Researcher: The target is a response regulatory domain-containing protein from unclassified Acidobacteriota.

Target sequence: MPRILIIDDDEQVRKALRFQLDDEFEIIDSGSPEEALALALQHKPDAILLDLSMPGYSGYEILQTLSSLSFTQQIPILIVSGEPAAYYKEFCENLGAKGYFQKPVDMNGLRQTLSKMANGSRAKGPAEPSFRLRVMLKLKGIDAAGKPFEMLTSTDTVRVSGFACACNASLKEDAIVEVYLAKQAQKLVGKARLVHVEWPNTPGQRCEMRFVEKPVDWVLH

Starting minibinder sequence: DEEIKKALIKYQRESMKELDKYLTDEGITDEGEKLFKKLIKKAEKIVKQFDGHPHLKRLAKSILNLIKNRKKLQKIIYKLIKKN

Modeller: All structures and binding outcomes here are computed estimates, not measurements.

Researcher: What does K5I, in the binder's first helix, do?

Modeller: Predicted binding is improved. Lys5 has no steady partner, whereas Ile5 rests against the target's Tyr87, probably because a branched hydrocarbon suits an aromatic ring better than a flexible, charged chain does. Binder Gln12 also gains a hydrogen bond to target Asn94. This variant becomes the parent sequence, on which further swaps are made.

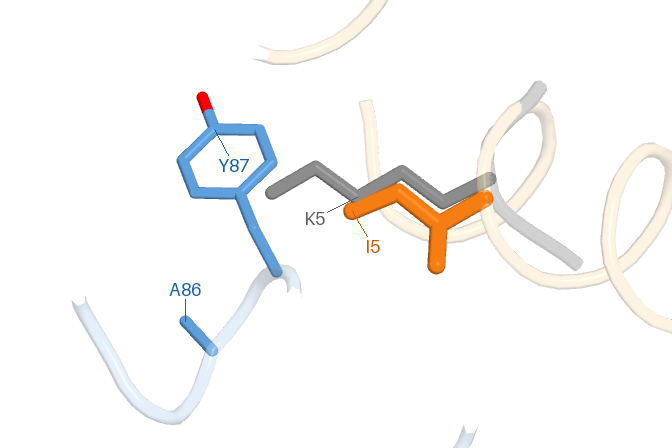
K5I beside target Ala86 and Tyr87, with the old binder laid onto the new pose, the old side chain gray, the new one orange and target residues blue. Each close-up shows one of several predicted models, with close polar atoms joined by dashes; the discussion ignores those that don't recur across predictions.

Researcher: What about I9V/Q12N, further along that helix?

Modeller: Predicted binding is essentially unchanged, so the parent sequence stays. Each side chain loses a carbon. Val9 keeps target Phe91 and Asn94 but no longer reaches Glu90, and Asn12 trades the hydrogen bond to Asn94 for contact with Phe91.

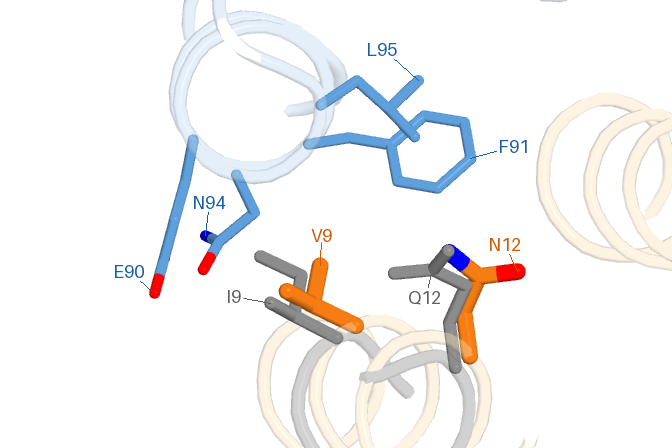
I9V/Q12N with target Glu90, Phe91, Asn94 and Leu95.

Researcher: And Q12L/H55T, in the first and third helices?

Modeller: This is expected to be a much weaker binder, with no reliable placement on the target. In the parent sequence, Gln12 hydrogen-bonds to target Asn94, while His55 nestles against target Pro84, Tyr87 and Tyr88 and hydrogen-bonds to the last. Leucine's side chain cannot hydrogen-bond and threonine lacks a ring, so either swap could be responsible.

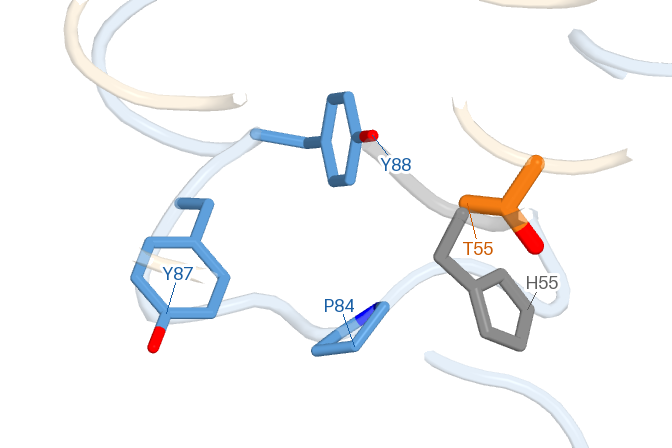
H55T with target Pro84, Tyr87 and Tyr88.

Researcher: How does I9M/D25P fare, in the first helix and the following loop?

Modeller: Predicted binding is reduced, and the bound arrangement is uncertain. Binder Asp25 normally touches target Val135 and Val219 and pairs its backbone with that of Arg134. Proline restricts the backbone and has no amide hydrogen, which could upset that pairing. Methionine might also fit less well than Ile9 against target Glu90, Phe91 and Asn94.

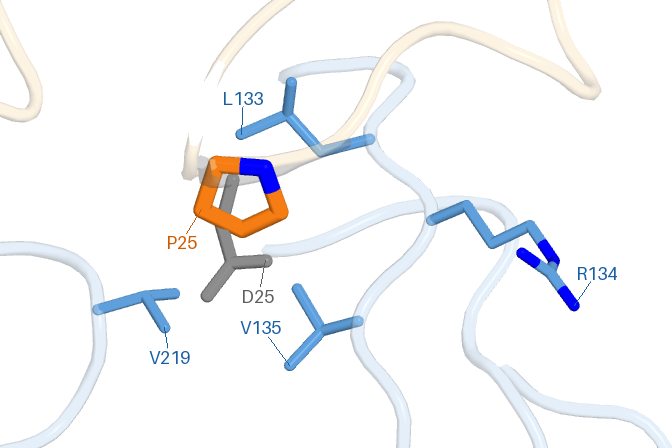
D25P with target Leu133, Arg134, Val135 and Val219.

Researcher: What happens with E26L/L59D, in that loop and the third helix?

Modeller: Predicted binding is sharply reduced, leaving no dependable structure to inspect. Binder Glu26 loses the charge it uses for a salt bridge with target Lys183. Meanwhile, a carboxylate replaces the leucine lying against target Phe91, where shedding water would probably be costly.

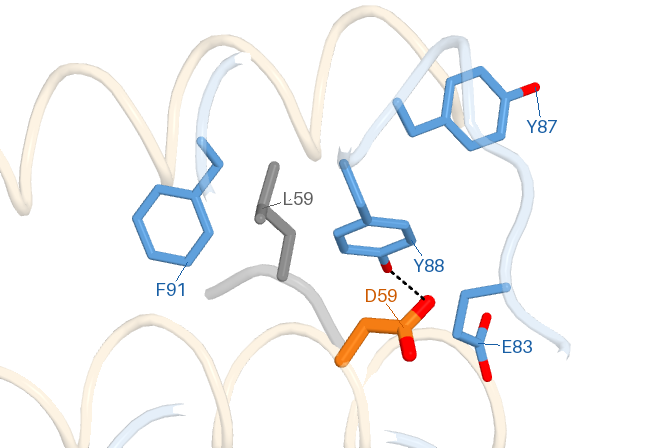
L59D with target Glu83, Tyr87, Tyr88 and Phe91.

Researcher: What about L66Y alone, in the third helix?

Modeller: A far weaker binder is expected. Leu66 sits among target Tyr60, Glu61, Gln64, Phe91 and Leu95, with its backbone hydrogen-bonded to Gln64. The variant cannot be placed with confidence, but tyrosine may be too bulky or too polar for such an enclosed spot.

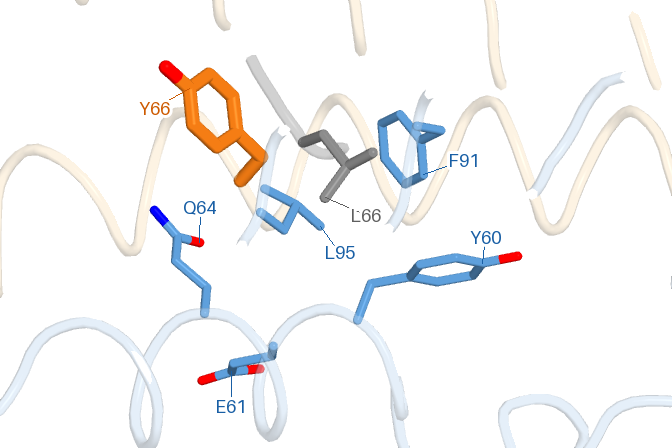
L66Y with target Tyr60, Glu61, Gln64, Phe91 and Leu95.

Researcher: And I9V/R13Q, both in the first helix?

Modeller: Predicted binding stays about level, and neither swap is kept. Val9 retains only target Phe91, while Gln13 settles against Asn94, which Arg13 merely grazes. Binder Gln12 loses its hydrogen bond to Asn94, so this edge of the interface seems to tolerate some rearrangement.

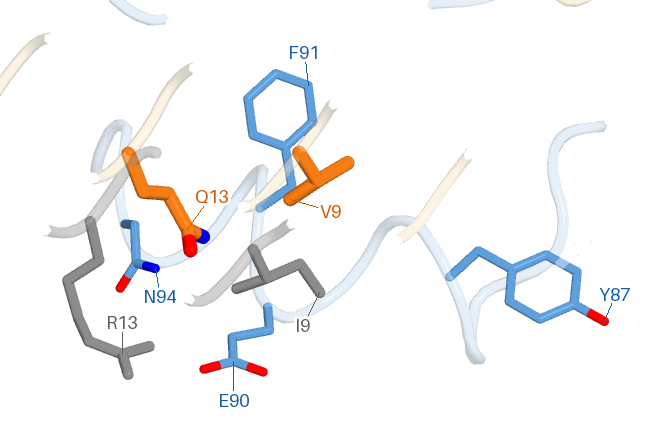
I9V/R13Q with target Tyr87, Glu90, Phe91 and Asn94.

Researcher: What comes of L59M/R70L, in the third helix?

Modeller: It is expected to bind more weakly, and its position on the target is unclear. Binder Leu59 leans on target Phe91, whereas Arg70 only brushes Gln64 and Arg132. A more flexible methionine might cover Phe91 less well, but I cannot separate that from the loss of arginine.

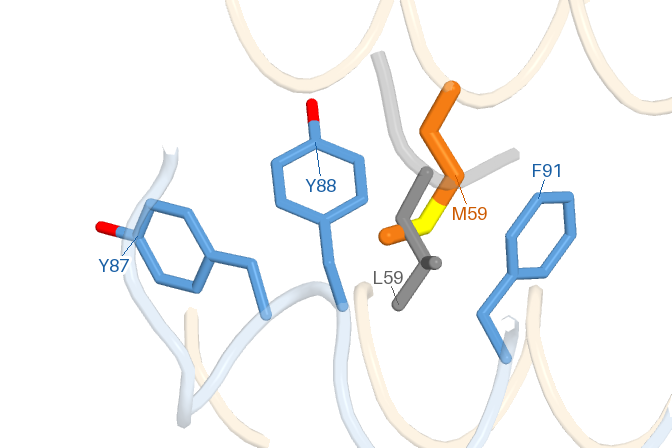
L59M with target Tyr87, Tyr88 and Phe91.

Researcher: What does E26L do by itself?

Modeller: Predicted binding is reduced. The salt bridge to target Lys183 disappears and Leu26 finds no lasting partner. The bridge from binder Asp20 to target Arg132 goes too. Charge pairing therefore appears useful here, and the steeper fall with E26L/L59D suggests that Asp59 adds harm of its own.

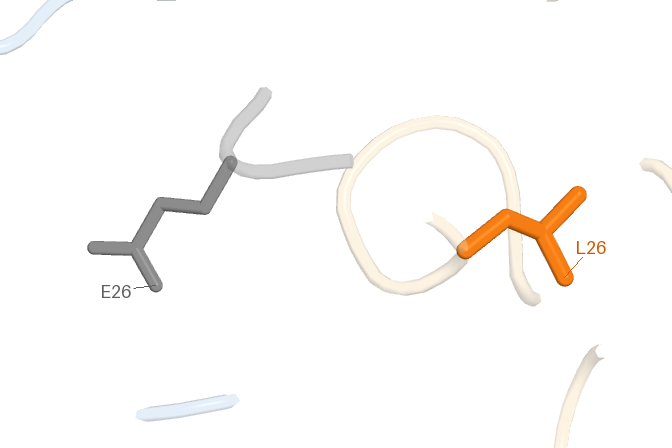
E26L, with the old binder laid onto the new pose and no target residue near enough to draw.

Researcher: And L66F, in the third helix?

Modeller: Predicted binding is greatly reduced, with no trustworthy pose. Phenylalanine lacks tyrosine's hydroxyl, so polarity alone cannot explain both results. More likely, the space that Leu66 fills between target Tyr60, Phe91 and Leu95 does not accept a large, flat ring.

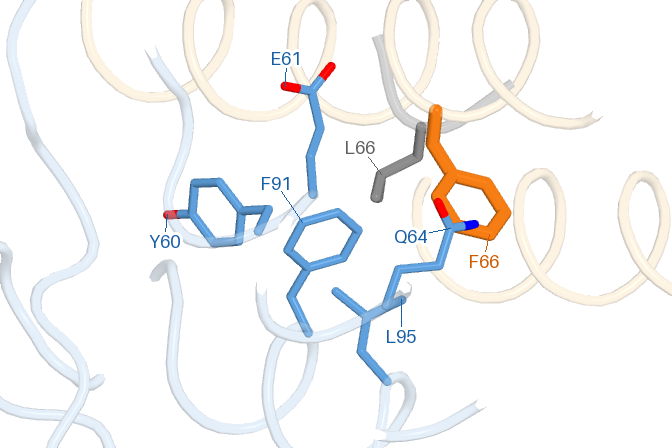
L66F laid onto the earlier design's pose, with target Tyr60, Glu61, Gln64, Phe91 and Leu95.

Researcher: How about S62I/Y78F, in the same helix?

Modeller: This is expected to be a much stronger binder, and it becomes the parent sequence. Ser62 touches target Tyr60 and Phe91, and Ile62 extends that to Tyr57 and Tyr88. A larger nonpolar side chain plausibly fills this aromatic cluster better, even though some polar links vanish, including binder Arg58's salt bridge to target Glu83. Position 78 goes from grazing target Leu133 to having no steady partner. The contacts point toward Ile62, but neither swap is tested alone.

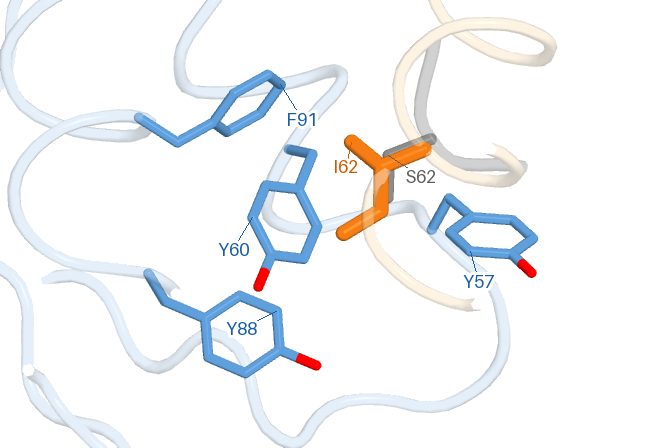
S62I with target Tyr57, Tyr60, Tyr88 and Phe91.

Researcher: What of the charge reversals E44K/K61E, in the second and third helices?

Modeller: They leave predicted binding roughly unchanged and are not carried forward. Binder position 44 has no steady target contact either way, and Glu61 only skims target Tyr57, on which Lys61 rests. The binder shifts, losing contacts with target Tyr87 and gaining others around Phe91, Asn94 and Leu95, which may balance out.

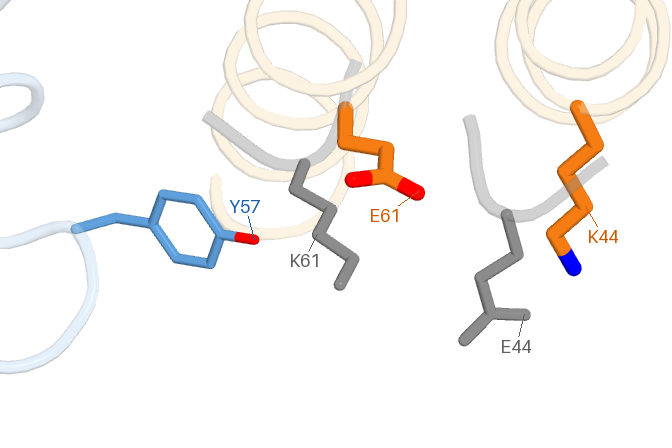
E44K/K61E with target Tyr57.

Researcher: And L66I/L73V, both in the third helix?

Modeller: Predicted binding is strongly reduced. Ile66 makes only glancing contact with target Tyr60, Gln64, Phe91 and Leu95, and the backbone hydrogen bond to Gln64 is gone. Val73 keeps target Thr65 but exchanges Leu69 for Glu61. Isoleucine matches leucine in size but branches nearer the backbone, so shape may matter at 66, although Val73 could share the blame.

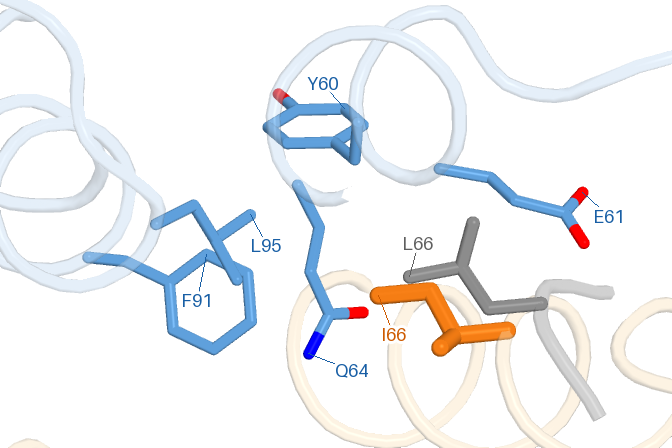
L66I with target Tyr60, Glu61, Gln64, Phe91 and Leu95.

Researcher: What does I5K/I9Y do in the first helix?

Modeller: The prediction is a much weaker binder. Restoring Lys5 replaces the packing against target Tyr87 with a hydrogen bond to the backbone of Ala86. Tyr9 keeps only Phe91 among Ile9's partners, and binder Asp1 lets go of Tyr87. Undoing K5I probably contributes, while tyrosine's share is unknown.

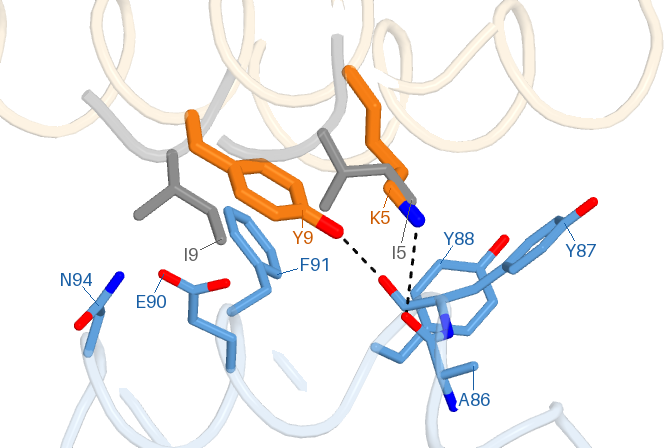
I5K/I9Y with target Ala86, Tyr87, Glu90, Phe91 and Asn94.

Researcher: How does I62M/N69K fare in the third helix?

Modeller: Predicted binding is reduced by a wide margin. Met62 loses target Tyr57 while keeping the other rings. Lys69 forms a salt bridge with target Glu61 but gives up asparagine's hydrogen bond to Gln64, and binder Leu66 loses its backbone bond to that residue too. The new charge pair apparently cannot make up for these losses.

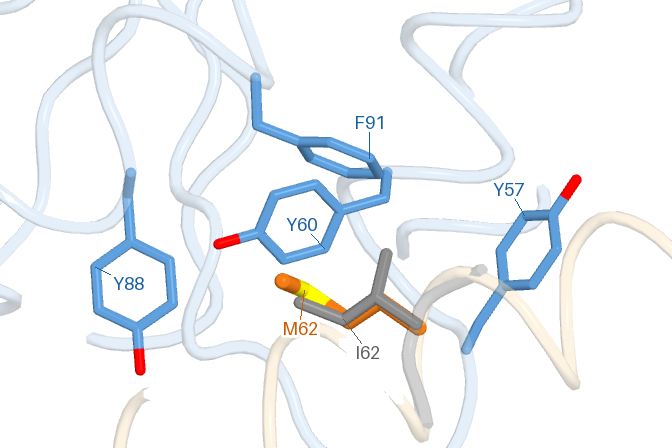
I62M with target Tyr57, Tyr60, Tyr88 and Phe91.

Researcher: And Q12E/N65I, in the first and third helices?

Modeller: Predicted binding is improved, making this the parent sequence. Glu12 preserves the hydrogen bond to target Asn94 and lies against Leu95 instead of Phe91. Ile65 stays on target Tyr57 and replaces a hydrogen bond to Glu61 with packing, while binder Asn69 regains a hydrogen bond to target Thr65. More nonpolar surface beside Tyr57 may help, but either swap could supply the gain.

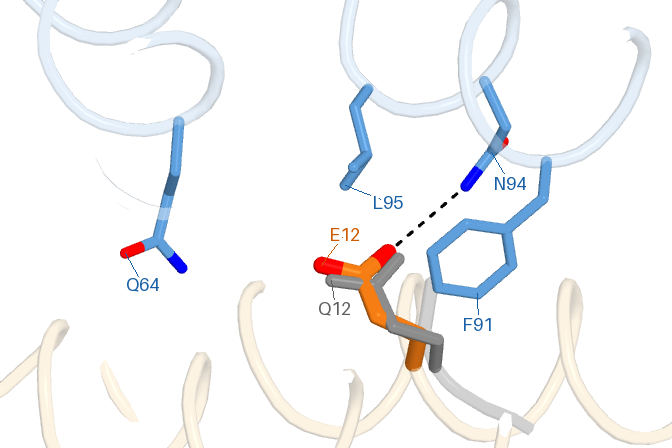
Q12E with target Gln64, Phe91, Asn94 and Leu95.

Researcher: What about K21E/H55L, in those same helices?

Modeller: A far weaker binder is expected. Glu21 gains a backbone hydrogen bond to target Arg134, which Lys21 hardly reaches. Leu55 still meets target Tyr87 and Tyr88 but loses Pro84 and the hydrogen bond to Tyr88. Both variants that replace His55 fare badly, suggesting that its polar ring matters, though each carries another swap.

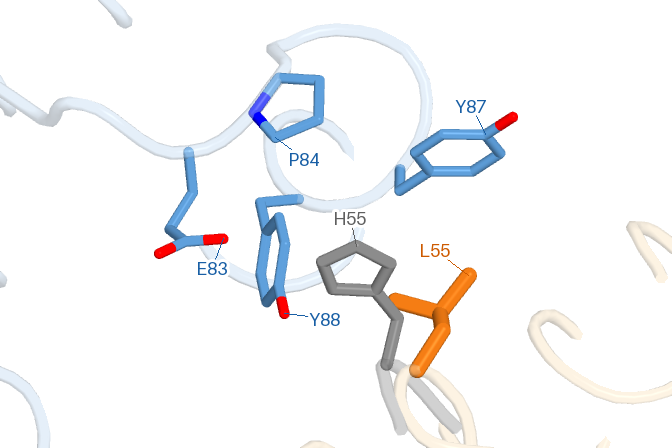
H55L with target Glu83, Pro84, Tyr87 and Tyr88.

Researcher: And R58S/N69H, in the third helix?

Modeller: There is little change in predicted binding, so the parent sequence stands. Ser58 loses target Tyr57 but adds a hydrogen bond to Tyr88. His69 keeps the hydrogen bond to target Thr65 and bonds to the backbone of Glu61 in place of Gln64. These exchanges seem roughly to cancel.

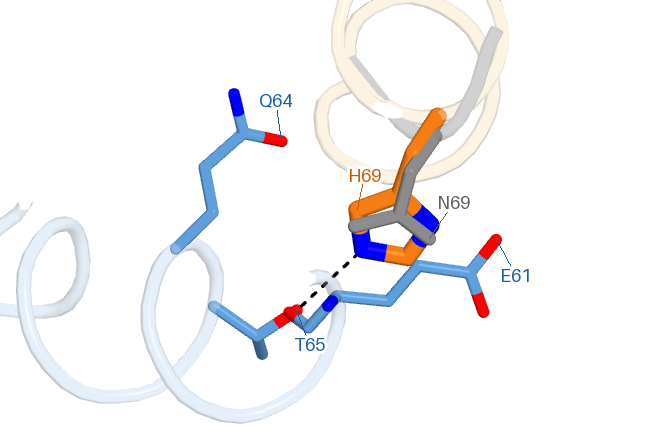
N69H with target Glu61, Gln64 and Thr65.

Researcher: Which design comes out best overall?

Modeller: The one carrying K5I/Q12E/S62I/N65I/Y78F. It is expected to be a much stronger binder than the starting design, and its interface is predicted with confidence.

Its sequence: DEEIIKALIKYERESMKELDKYLTDEGITDEGEKLFKKLIKKAEKIVKQFDGHPHLKRLAKIILILIKNRKKLQKIIFKLIKKN

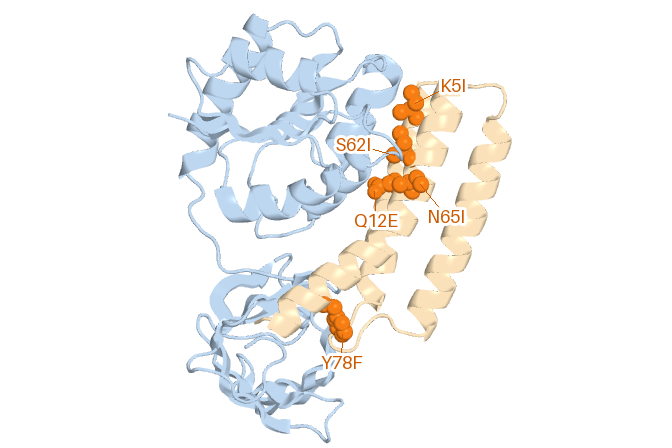
The whole final complex, with the target pale blue, the binder pale orange and side chains that differ from the start as orange spheres.

Researcher: So what does this target want from a binder?

Modeller: The predictions favor branched nonpolar side chains over the target's aromatic patch of Tyr57, Tyr60, Tyr87, Tyr88 and Phe91. The binder covers it with isoleucines at 5, 9, 62, 63 and 65 and leucines at 59 and 66. Single swaps support Ile5 and Leu66, while the evidence for Ile62 and Ile65 comes from pairs. Valine appears tolerable at 9.

Around that core, they favor hydrogen bonds from binder His55 to target Tyr88, Glu12 to Asn94, and Asn69 to Gln64 and Thr65, with histidine apparently acceptable at 69. Further out, binder Asp20 pairs with target Arg132, binder Asp25 and Glu26 pair with target Lys183, and binder Leu23 bonds through its backbone to target Arg134.

The predictions argue most directly against aromatic rings at binder position 66 and against trading the acid at 26 for leucine. Less certainly, because the swaps come in pairs, they disfavor isoleucine at 66, aspartate at 59, proline at 25, tyrosine at 9, lysine at 69, methionine at 9, 59 or 62, and replacing His55.